# Side-chain substitutions in a minibinder against quinone reductase

Target, quinone reductase: MSETLRVATLLGSLRKDSFNGMVARTLPQIAPAGMQVSALPSIRDIPLYDADLQQDEGVPAAVTALADQIRAADGVVIVTPEYNYSVPGGLKNAIDWLSRLPDQPLAGKPVLIQTSSMGAIGGARCQYHLRQILVFLDAMVMNKPEFMGGVIQNKVDTQRGVVVDQGTLDHLTGQLTAFAAYIQRVRD

Starting binder, 68 residues: GFYEFLGQSFDLDDPDDLAAFGRMAKALLEVLRENGVTSEQFLDRLEDDDQAALYIAAEKRARERAQQ

A model of the two together, with the target as the first chain:
Amino acid sequence: MSETLRVATLLGSLRKDSFNGMVARTLPQIAPAGMQVSALPSIRDIPLYDADLQQDEGVPAAVTALADQIRAADGVVIVTPEYNYSVPGGLKNAIDWLSRLPDQPLAGKPVLIQTSSMGAIGGARCQYHLRQILVFLDAMVMNKPEFMGGVIQNKVDTQRGVVVDQGTLDHLTGQLTAFAAYIQRVRD
Amino acid sequence: GFYEFLGQSFDLDDPDDLAAFGRMAKALLEVLRENGVTSEQFLDRLEDDDQAALYIAAEKRARERAQQ
């Protein structure tokens, strides 16, 4: 039997009712056959990267736990809002810590990026910045298809906390299907 | 006639849509005032996640009032 691909979601927002959280929560339900999607731990409790902190206290347990789960995953989906045209500070901070680890877990890792917003642009500017950041980490970011979930408030059921718009679900499903193929191609 | 509010379409000839629009608009204005945000500031930053938090708070308030 072929093994199921283990895909982990990294959520860039902290607040409990974020639209991007709702997108991330949808992915397990729509994953194609042969893919299992699960959430990585929250980045909320990761302290700001500080070389003095690392030297004096070592790598925080939250960073170690995050890194271990990324290493175990076959691919990572980063699901994030755009803050100020860019990557949220907490997400960048988590990436900063991960980049300091020996055998850092994003090197060679298949990565998919998803962004959503209330506006029409759907976080596209954040995706550009995030791709540039991930170049340095040597991540294997899939280029197409892209997902920028514009006007996301009309595509979710906020009480259920998931995407319900069928067009959006089809787009996300197609993206995950392409990502499954991408993971296999990168392995080869 | 239809009226679009934050990308959502309301049929203002439908009494239920008109009431839903009214509840949502009122709740949003209250949330914005409580947070010191003008309508112009809110609309100018729809791409920012902070504006999403205000929208969701307003939606919750409007929904709770509809159930009273």
């Amino acid at each position: 039997m072929s093994e199921t691909l283990r895909v982990a979601t990294l959520l860039g927002s902290l607040r409990k009712d974020s639209f991007n959280g709702m997108v991330a929560r949808t992915l397990p339900q729509i994953a194609p056959a042969g893919m299992q999607v699960s959430a990585l731990p929250s980045i909320r409790d990761i302290p700001l990267y500080d070389a003095d902190l690392q030297q004096d206290e070592g790598v925080p347990a939250a960073v170690t736990a995050l890194a271990d789960q990324i290493r175990a995953a076959d691919g990572v989906v980063i699901v994030t809002p755009e803050y100020n045209y860019s990557v949220p500070g907490g997400l960048k901070n988590a990436i900063d810590w991960l980049s300091r680890l020996p055998d850092q877990p994003l090197a060679g890792k298949p990565v998919l990026i998803q962004t959503s917003s209330m506006g029409a642009i759907g976080g596209a500017r954040c995706q550009y910045h995030l791709r540039q950041i991930l170049v340095f980490l040597d991540a294997m970011v899939m280029n197409k298809p892209e997902f920028m979930g514009g006007v996301i408030q009309n595509k979710v059921d906020t009480q259920r906390g998931v995407v319900v718009d069928q067009g959006t679900l089809d787009h996300l499903t197609g993206q995950l299907t392409a990502f499954a193929a991408y993971i296999q191609r990168v392995r080869d | 006639g239809f009226y679009e509010f934050l990308g959502q379409s309301f049929d203002l000839d439908d009494p239920d849509d008109l009431a839903a629009f009214g509840r949502m608009a009122k709740a949003l204005l209250e949330v914005l005032r409580e947070n010191g945000v003008t309508s112009e500031q809110f609309l100018d930053r729809l791409e920012d996640d902070d504006q999403a938090a205000l929208y969701i708070a307003a939606e919750k308030r409007a929904r709770e009032r509809a159930q009273q």

The target site is mostly loops, including those carrying Arg15, Pro81 to Asn84, and Ser117 to Gly123, with helices contributing residues such as Phe19, Gln153 and Asn154. The binder meets it with helix 1, helix 4 and the loop preceding helix 4.

All structures and binding outcomes here are computed predictions, not measurements. Each mutant is made from the running best, initially the starting binder, and compared with it.

## 1. Leu46 to Tyr, Ala52 to Ile

The binder's loop residue Leu46 rests against target Met118 and forms backbone hydrogen bonds with Met118 and Gly119. Ala52, in helix 4, touches target Phe19 and Met118.

The substitutions are predicted to render the binder far less potent, and are dropped. No reliable placement emerges. Added bulk around Met118 may be responsible, though the two changes cannot be separated.

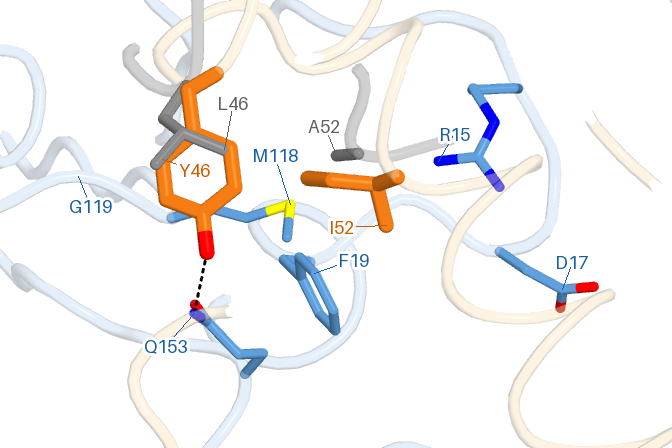
Leu46 to Tyr and Ala52 to Ile near target Phe19, Met118 and Gly119, with old side chains gray, new ones orange and target residues blue. The close-ups each come from a single predicted structure, whose polar contacts are dashed; a bond that most other predictions lack is treated as absent in the text.

## 2. Asp49 to Glu, Glu59 to Arg

Both positions lie in binder helix 4. Asp49 forms a salt bridge with target Arg15, hydrogen-bonds to Tyr83 and lies against Pro81 and Tyr83. Glu59 touches and hydrogen-bonds to target Thr158.

In the prediction, this pair appears to impair binding severely, so it is discarded. The bound arrangement is uncertain. Lengthening one acid and reversing the other's charge could each disturb a polar contact.

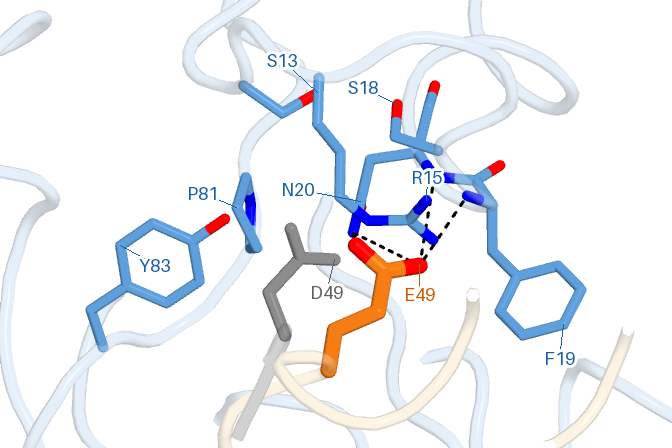
Asp49 to Glu near target Arg15, Pro81 and Tyr83.

## 3. Gln51 to Asn, Ile56 to Lys

In binder helix 4, Gln51 only grazes target Met118, while Ile56 sits against Asp17 and Phe19.

For this mutant, predicted affinity falls steeply relative to the running best, which stays. Its position on the target is unresolved. Lysine might pair with Asp17, but plausibly makes a poor replacement for branched hydrocarbon beside Phe19.

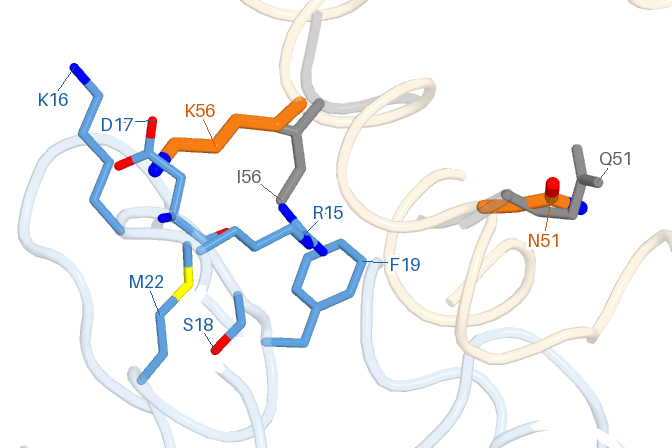
Ile56 to Lys and Gln51 to Asn, overlaid on the earlier pose near target Asp17 and Phe19.

## 4. Leu6 to Tyr, Asp49 to Glu

Leu6, in binder helix 1, hydrogen-bonds through its backbone to target Gln153. Asp49 engages target Arg15, Pro81 and Tyr83.

These substitutions render the binder less potent in the model and are not kept. Tyr6 retains the backbone bond. Glu49 keeps the salt bridge and adds contact with Ser18, but loses the Tyr83 hydrogen bond, while binder Tyr55 leaves Phe19. The longer acid may preserve charge at the expense of fit.

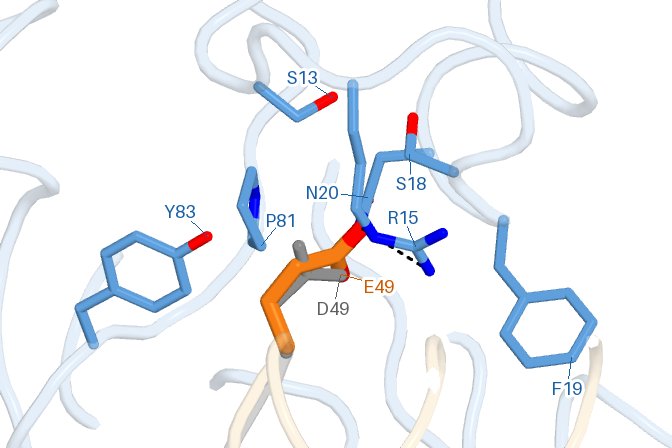
Asp49 to Glu among target Arg15, Ser18, Pro81 and Tyr83.

## 5. Asp49 to Leu, Ala53 to Gln

Both binder residues meet target Arg15, Asp49 through its salt bridge and Ala53 through simple contact.

The changes appear to impair predicted binding greatly and are set aside. No dependable complex results. Leucine's side chain can neither pair with arginine nor hydrogen-bond to Tyr83, a likely cost, although Gln53 may contribute.

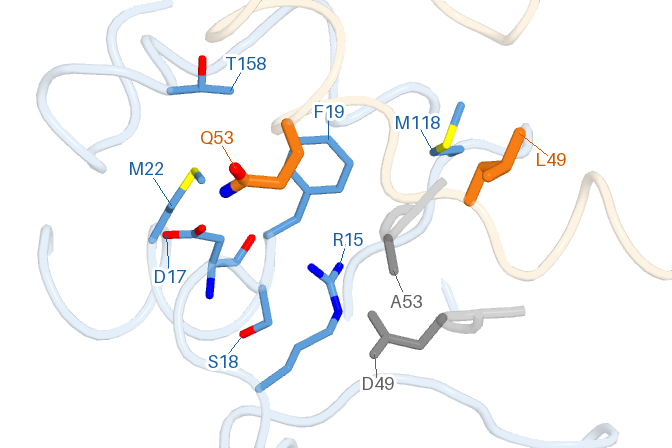
Asp49 to Leu and Ala53 to Gln, overlaid on the earlier pose near target Arg15 and Phe19.

## 6. Asp48 to Pro, Tyr55 to Val

The binder's loop residue Asp48 brushes target Glu82, Tyr83 and Asn84. Tyr55, in helix 4, lies against target Phe19, Met118 and Gln153.

Computed affinity for the target falls sharply, and the running best stands. The mutant cannot be placed with confidence. Valine probably lacks the ring's reach, and proline may constrain the loop.

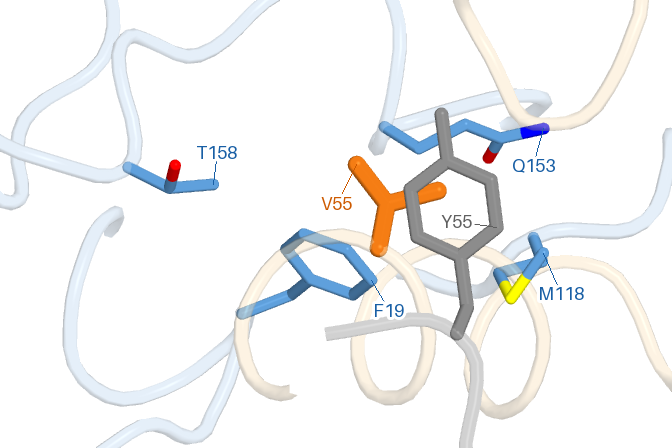
Tyr55 to Val, overlaid on the earlier pose near target Phe19, Met118 and Gln153.

## 7. Glu47 to Tyr, Asp49 to Glu

Glu47, in the binder's loop, touches target Gly119 and Ile121 and hydrogen-bonds to Ser117 and the backbone of Ala120, Ile121 and Gly122. Asp49 pairs with target Arg15.

The substitutions are expected to render the binder much less potent and are rejected. No trustworthy pose is found. Since Glu49 allows one in mutant 4, suspicion falls on Tyr47: a ring cannot mimic a carboxylate accepting bonds from backbone amides.

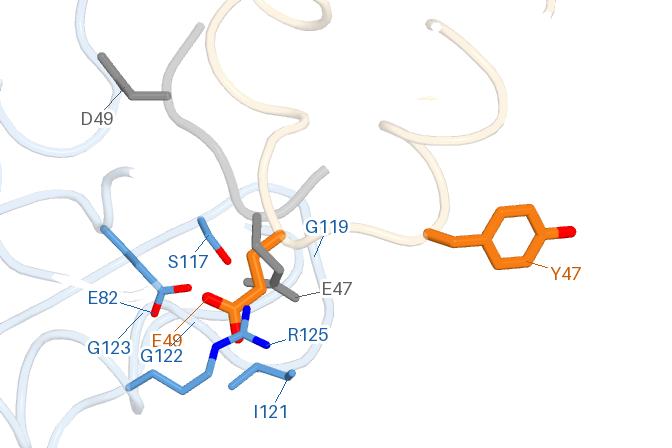
Glu47 to Tyr and Asp49 to Glu, overlaid on the earlier pose near target Ser117, Gly119, Ile121 and Gly122.

## 8. Asp49 to Leu, Ala52 to Ile

Binder Asp49 bonds to target Arg15 and Tyr83. One turn along, Ala52 meets Phe19 and Met118.

Modelled binding appears to suffer heavily, and neither substitution is kept. The binder's placement is again doubtful. Losing the salt bridge and crowding Phe19 are both plausible causes, but neither is tested alone.

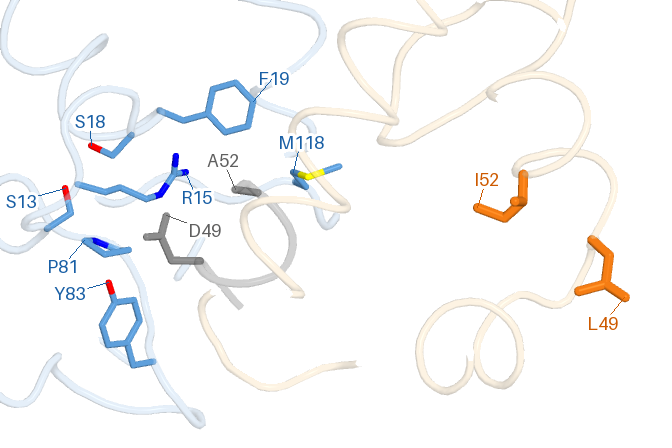
Asp49 to Leu and Ala52 to Ile, overlaid on the earlier pose near target Arg15, Phe19, Tyr83 and Met118.

## 9. Arg45 to Thr, Ala52 to Glu

Arg45, in the binder's loop, hydrogen-bonds to target Asn84. Ala52 faces the nonpolar side chains of target Phe19 and Met118.

For this mutant, predicted affinity drops far below the running best, which is retained. No credible complex emerges. Threonine may be too short to reach Asn84, and glutamate brings charge to a greasy patch.

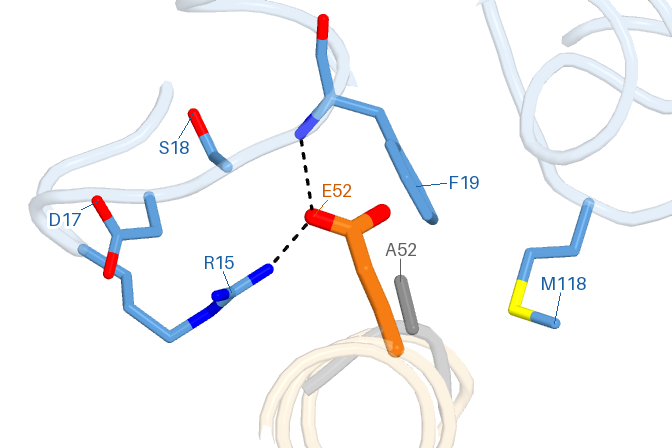
Ala52 to Glu near target Arg15, Phe19 and Met118.

## 10. Ala52 to Gln, Tyr55 to Phe

Binder Ala52 and Tyr55 share target Phe19 and Met118, and Tyr55 also reaches Gln153.

The pair renders the binder far less potent by prediction and is abandoned. The pose is unreliable. Phenylalanine preserves the ring, so the larger, polar Gln52 seems the likelier cause, though the missing hydroxyl could matter.

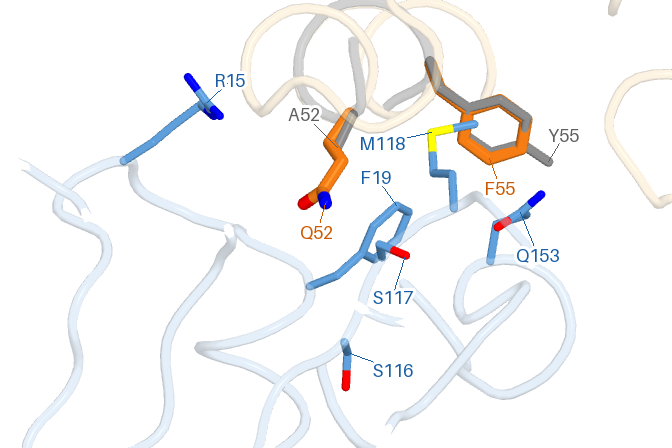
Ala52 to Gln and Tyr55 to Phe near target Phe19, Met118 and Gln153.

## 11. Asp48 to Phe, Ala52 to Glu

Binder Asp48 only skims target Glu82, Tyr83 and Asn84, while Ala52 contacts Phe19 and Met118.

These substitutions appear to impair modelled binding and are not carried forward. Phe48 settles against Tyr83 and Asn84. Glu52 keeps alanine's partners, adding a salt bridge with Arg15 and a hydrogen bond to the Phe19 backbone. However, binder Ile56 loses Asp17, and Glu59 no longer nestles against Thr158. A larger residue can evidently fit at 52, but perhaps by displacing the rest of helix 4.

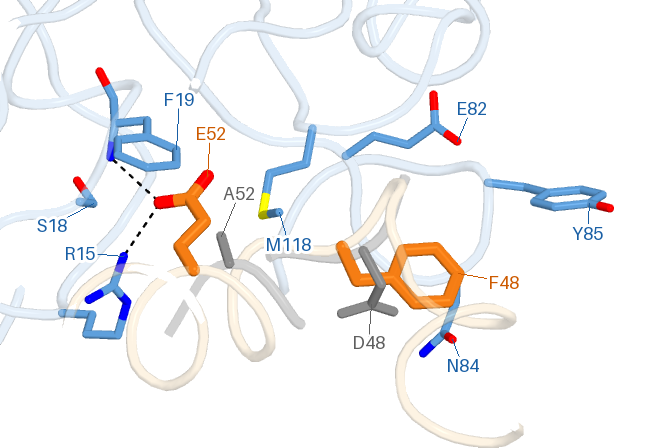
Asp48 to Phe and Ala52 to Glu near target Arg15, Phe19, Asn84 and Met118.

## 12. Leu6 to Ser, Glu47 to Trp

Binder Leu6 makes a backbone bond to target Gln153. Glu47 hydrogen-bonds to target Ser117 and the backbone that follows it.

Predicted affinity falls a long way, leaving the running best unchanged. No convincing pose results. Serine could still make the backbone bond, so replacing the carboxylate with a bulky ring is the likelier problem, as in mutant 7.

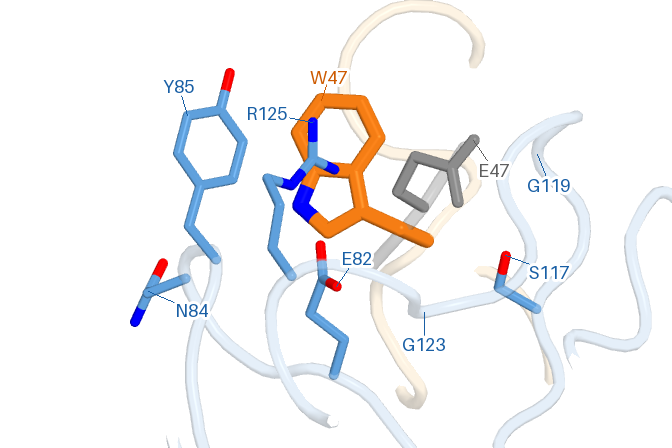
Glu47 to Trp near target Ser117, Gly119 and Gly123.

## 13. Leu6 to Phe, Leu46 to Asn

Binder Leu6 bonds to target Gln153, and Leu46 lies on Met118, pairing its backbone with Met118 and Gly119.

The substitutions are predicted to render the binder less potent and are dropped. Phe6 keeps its backbone bond, but Asn46 hardly reaches Met118 and Gly119. Binder Asp49 gains a backbone hydrogen bond with Arg15, while Tyr55 loses Phe19 and Glu59 its close fit against Thr158. Leucine's nonpolar contact may help hold the loop's backbone in register.

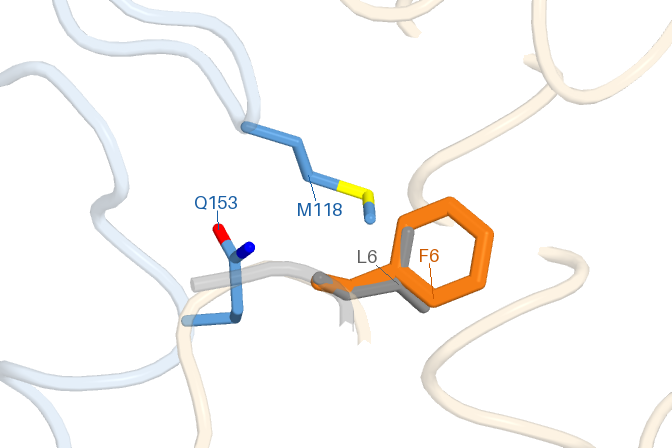
Leu6 to Phe near target Met118 and Gln153.

## 14. Lys26 to Glu, Gln51 to Met

Lys26, in binder helix 2, has no lasting target contact. Gln51 only grazes target Met118.

The pair appears to improve predicted binding, and this mutant becomes the running best. Glu26 likewise lacks steady contact, and Met51 still only grazes Met118. Elsewhere, Phe42 in binder helix 3 now meets Met118, and Glu47 gains a bond to the Gly123 backbone, despite nearing the like-charged target Glu82. The effect may be indirect, as the substituted residues' own contacts do not explain it.

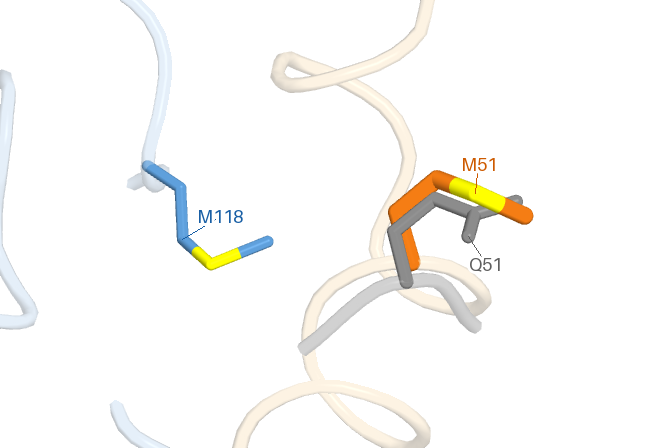
Gln51 to Met beside target Met118.

## 15. Gly7 to Ala, Ile56 to Leu

Gly7, in binder helix 1, makes a backbone hydrogen bond to target Asn154. In the running best, Ile56 touches only target Phe19.

For this mutant, predicted affinity rises, and both substitutions are kept. Leu56 spreads across Asp17, Ser18 and Phe19. Ala7 has no steady contact, and binder Leu6 loses its backbone bonds to Gln153 and Asn154. Instead, binder Phe5 rests against Gln153 and Ser9 hydrogen-bonds to Asn154. Leucine's shape, a resettled helix 1, or both may account for the gain.

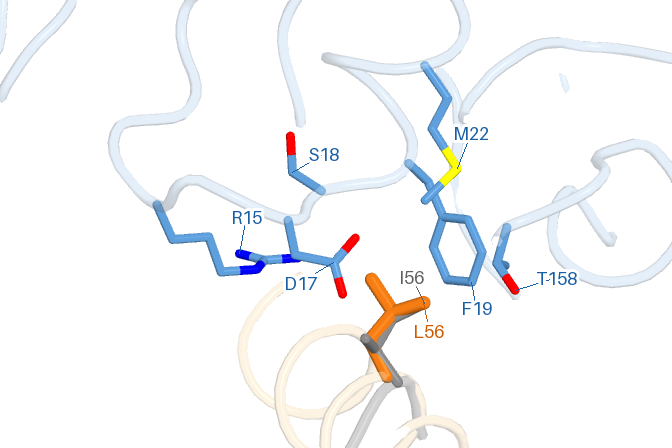
Ile56 to Leu near target Asp17, Ser18 and Phe19.

## What the target wants

The overall best is mutant 15, carrying Ala7, Glu26, Met51 and Leu56. It has a confidently modelled interface and is predicted to bind far better than the starting design.

Final binder: GFYEFLAQSFDLDDPDDLAAFGRMAEALLEVLRENGVTSEQFLDRLEDDDMAALYLAAEKRARERAQQ

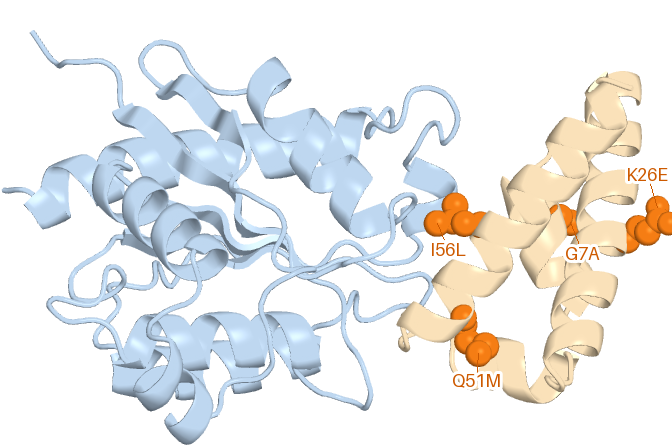
The final complex, with the target pale blue, the binder pale orange and side chains that differ from the start as orange spheres.

Because substitutions come in pairs, preferences at single positions remain inferences. The predictions favor two acidic anchors on the binder: Glu47 in the target loop from Ser117 to Gly123, and the shorter Asp49 against Arg15 and Tyr83.

Around target Phe19 and Met118, they favor a fitted, largely nonpolar surface: Phe42, Leu46 with its backbone pairing, small Ala52, aromatic Tyr55 and Leu56. At the edges, binder Ala53 meets Arg15 and Glu59 bonds to Thr158, while helix 1 can engage Gln153 and Asn154 in more than one way.

The predictions argue against rings at binder position 47, a longer or uncharged residue at 49, enlarging 52, and replacing Leu46 or Tyr55. They also disfavor adding a salt bridge when contacts further along helix 4 are given up in exchange.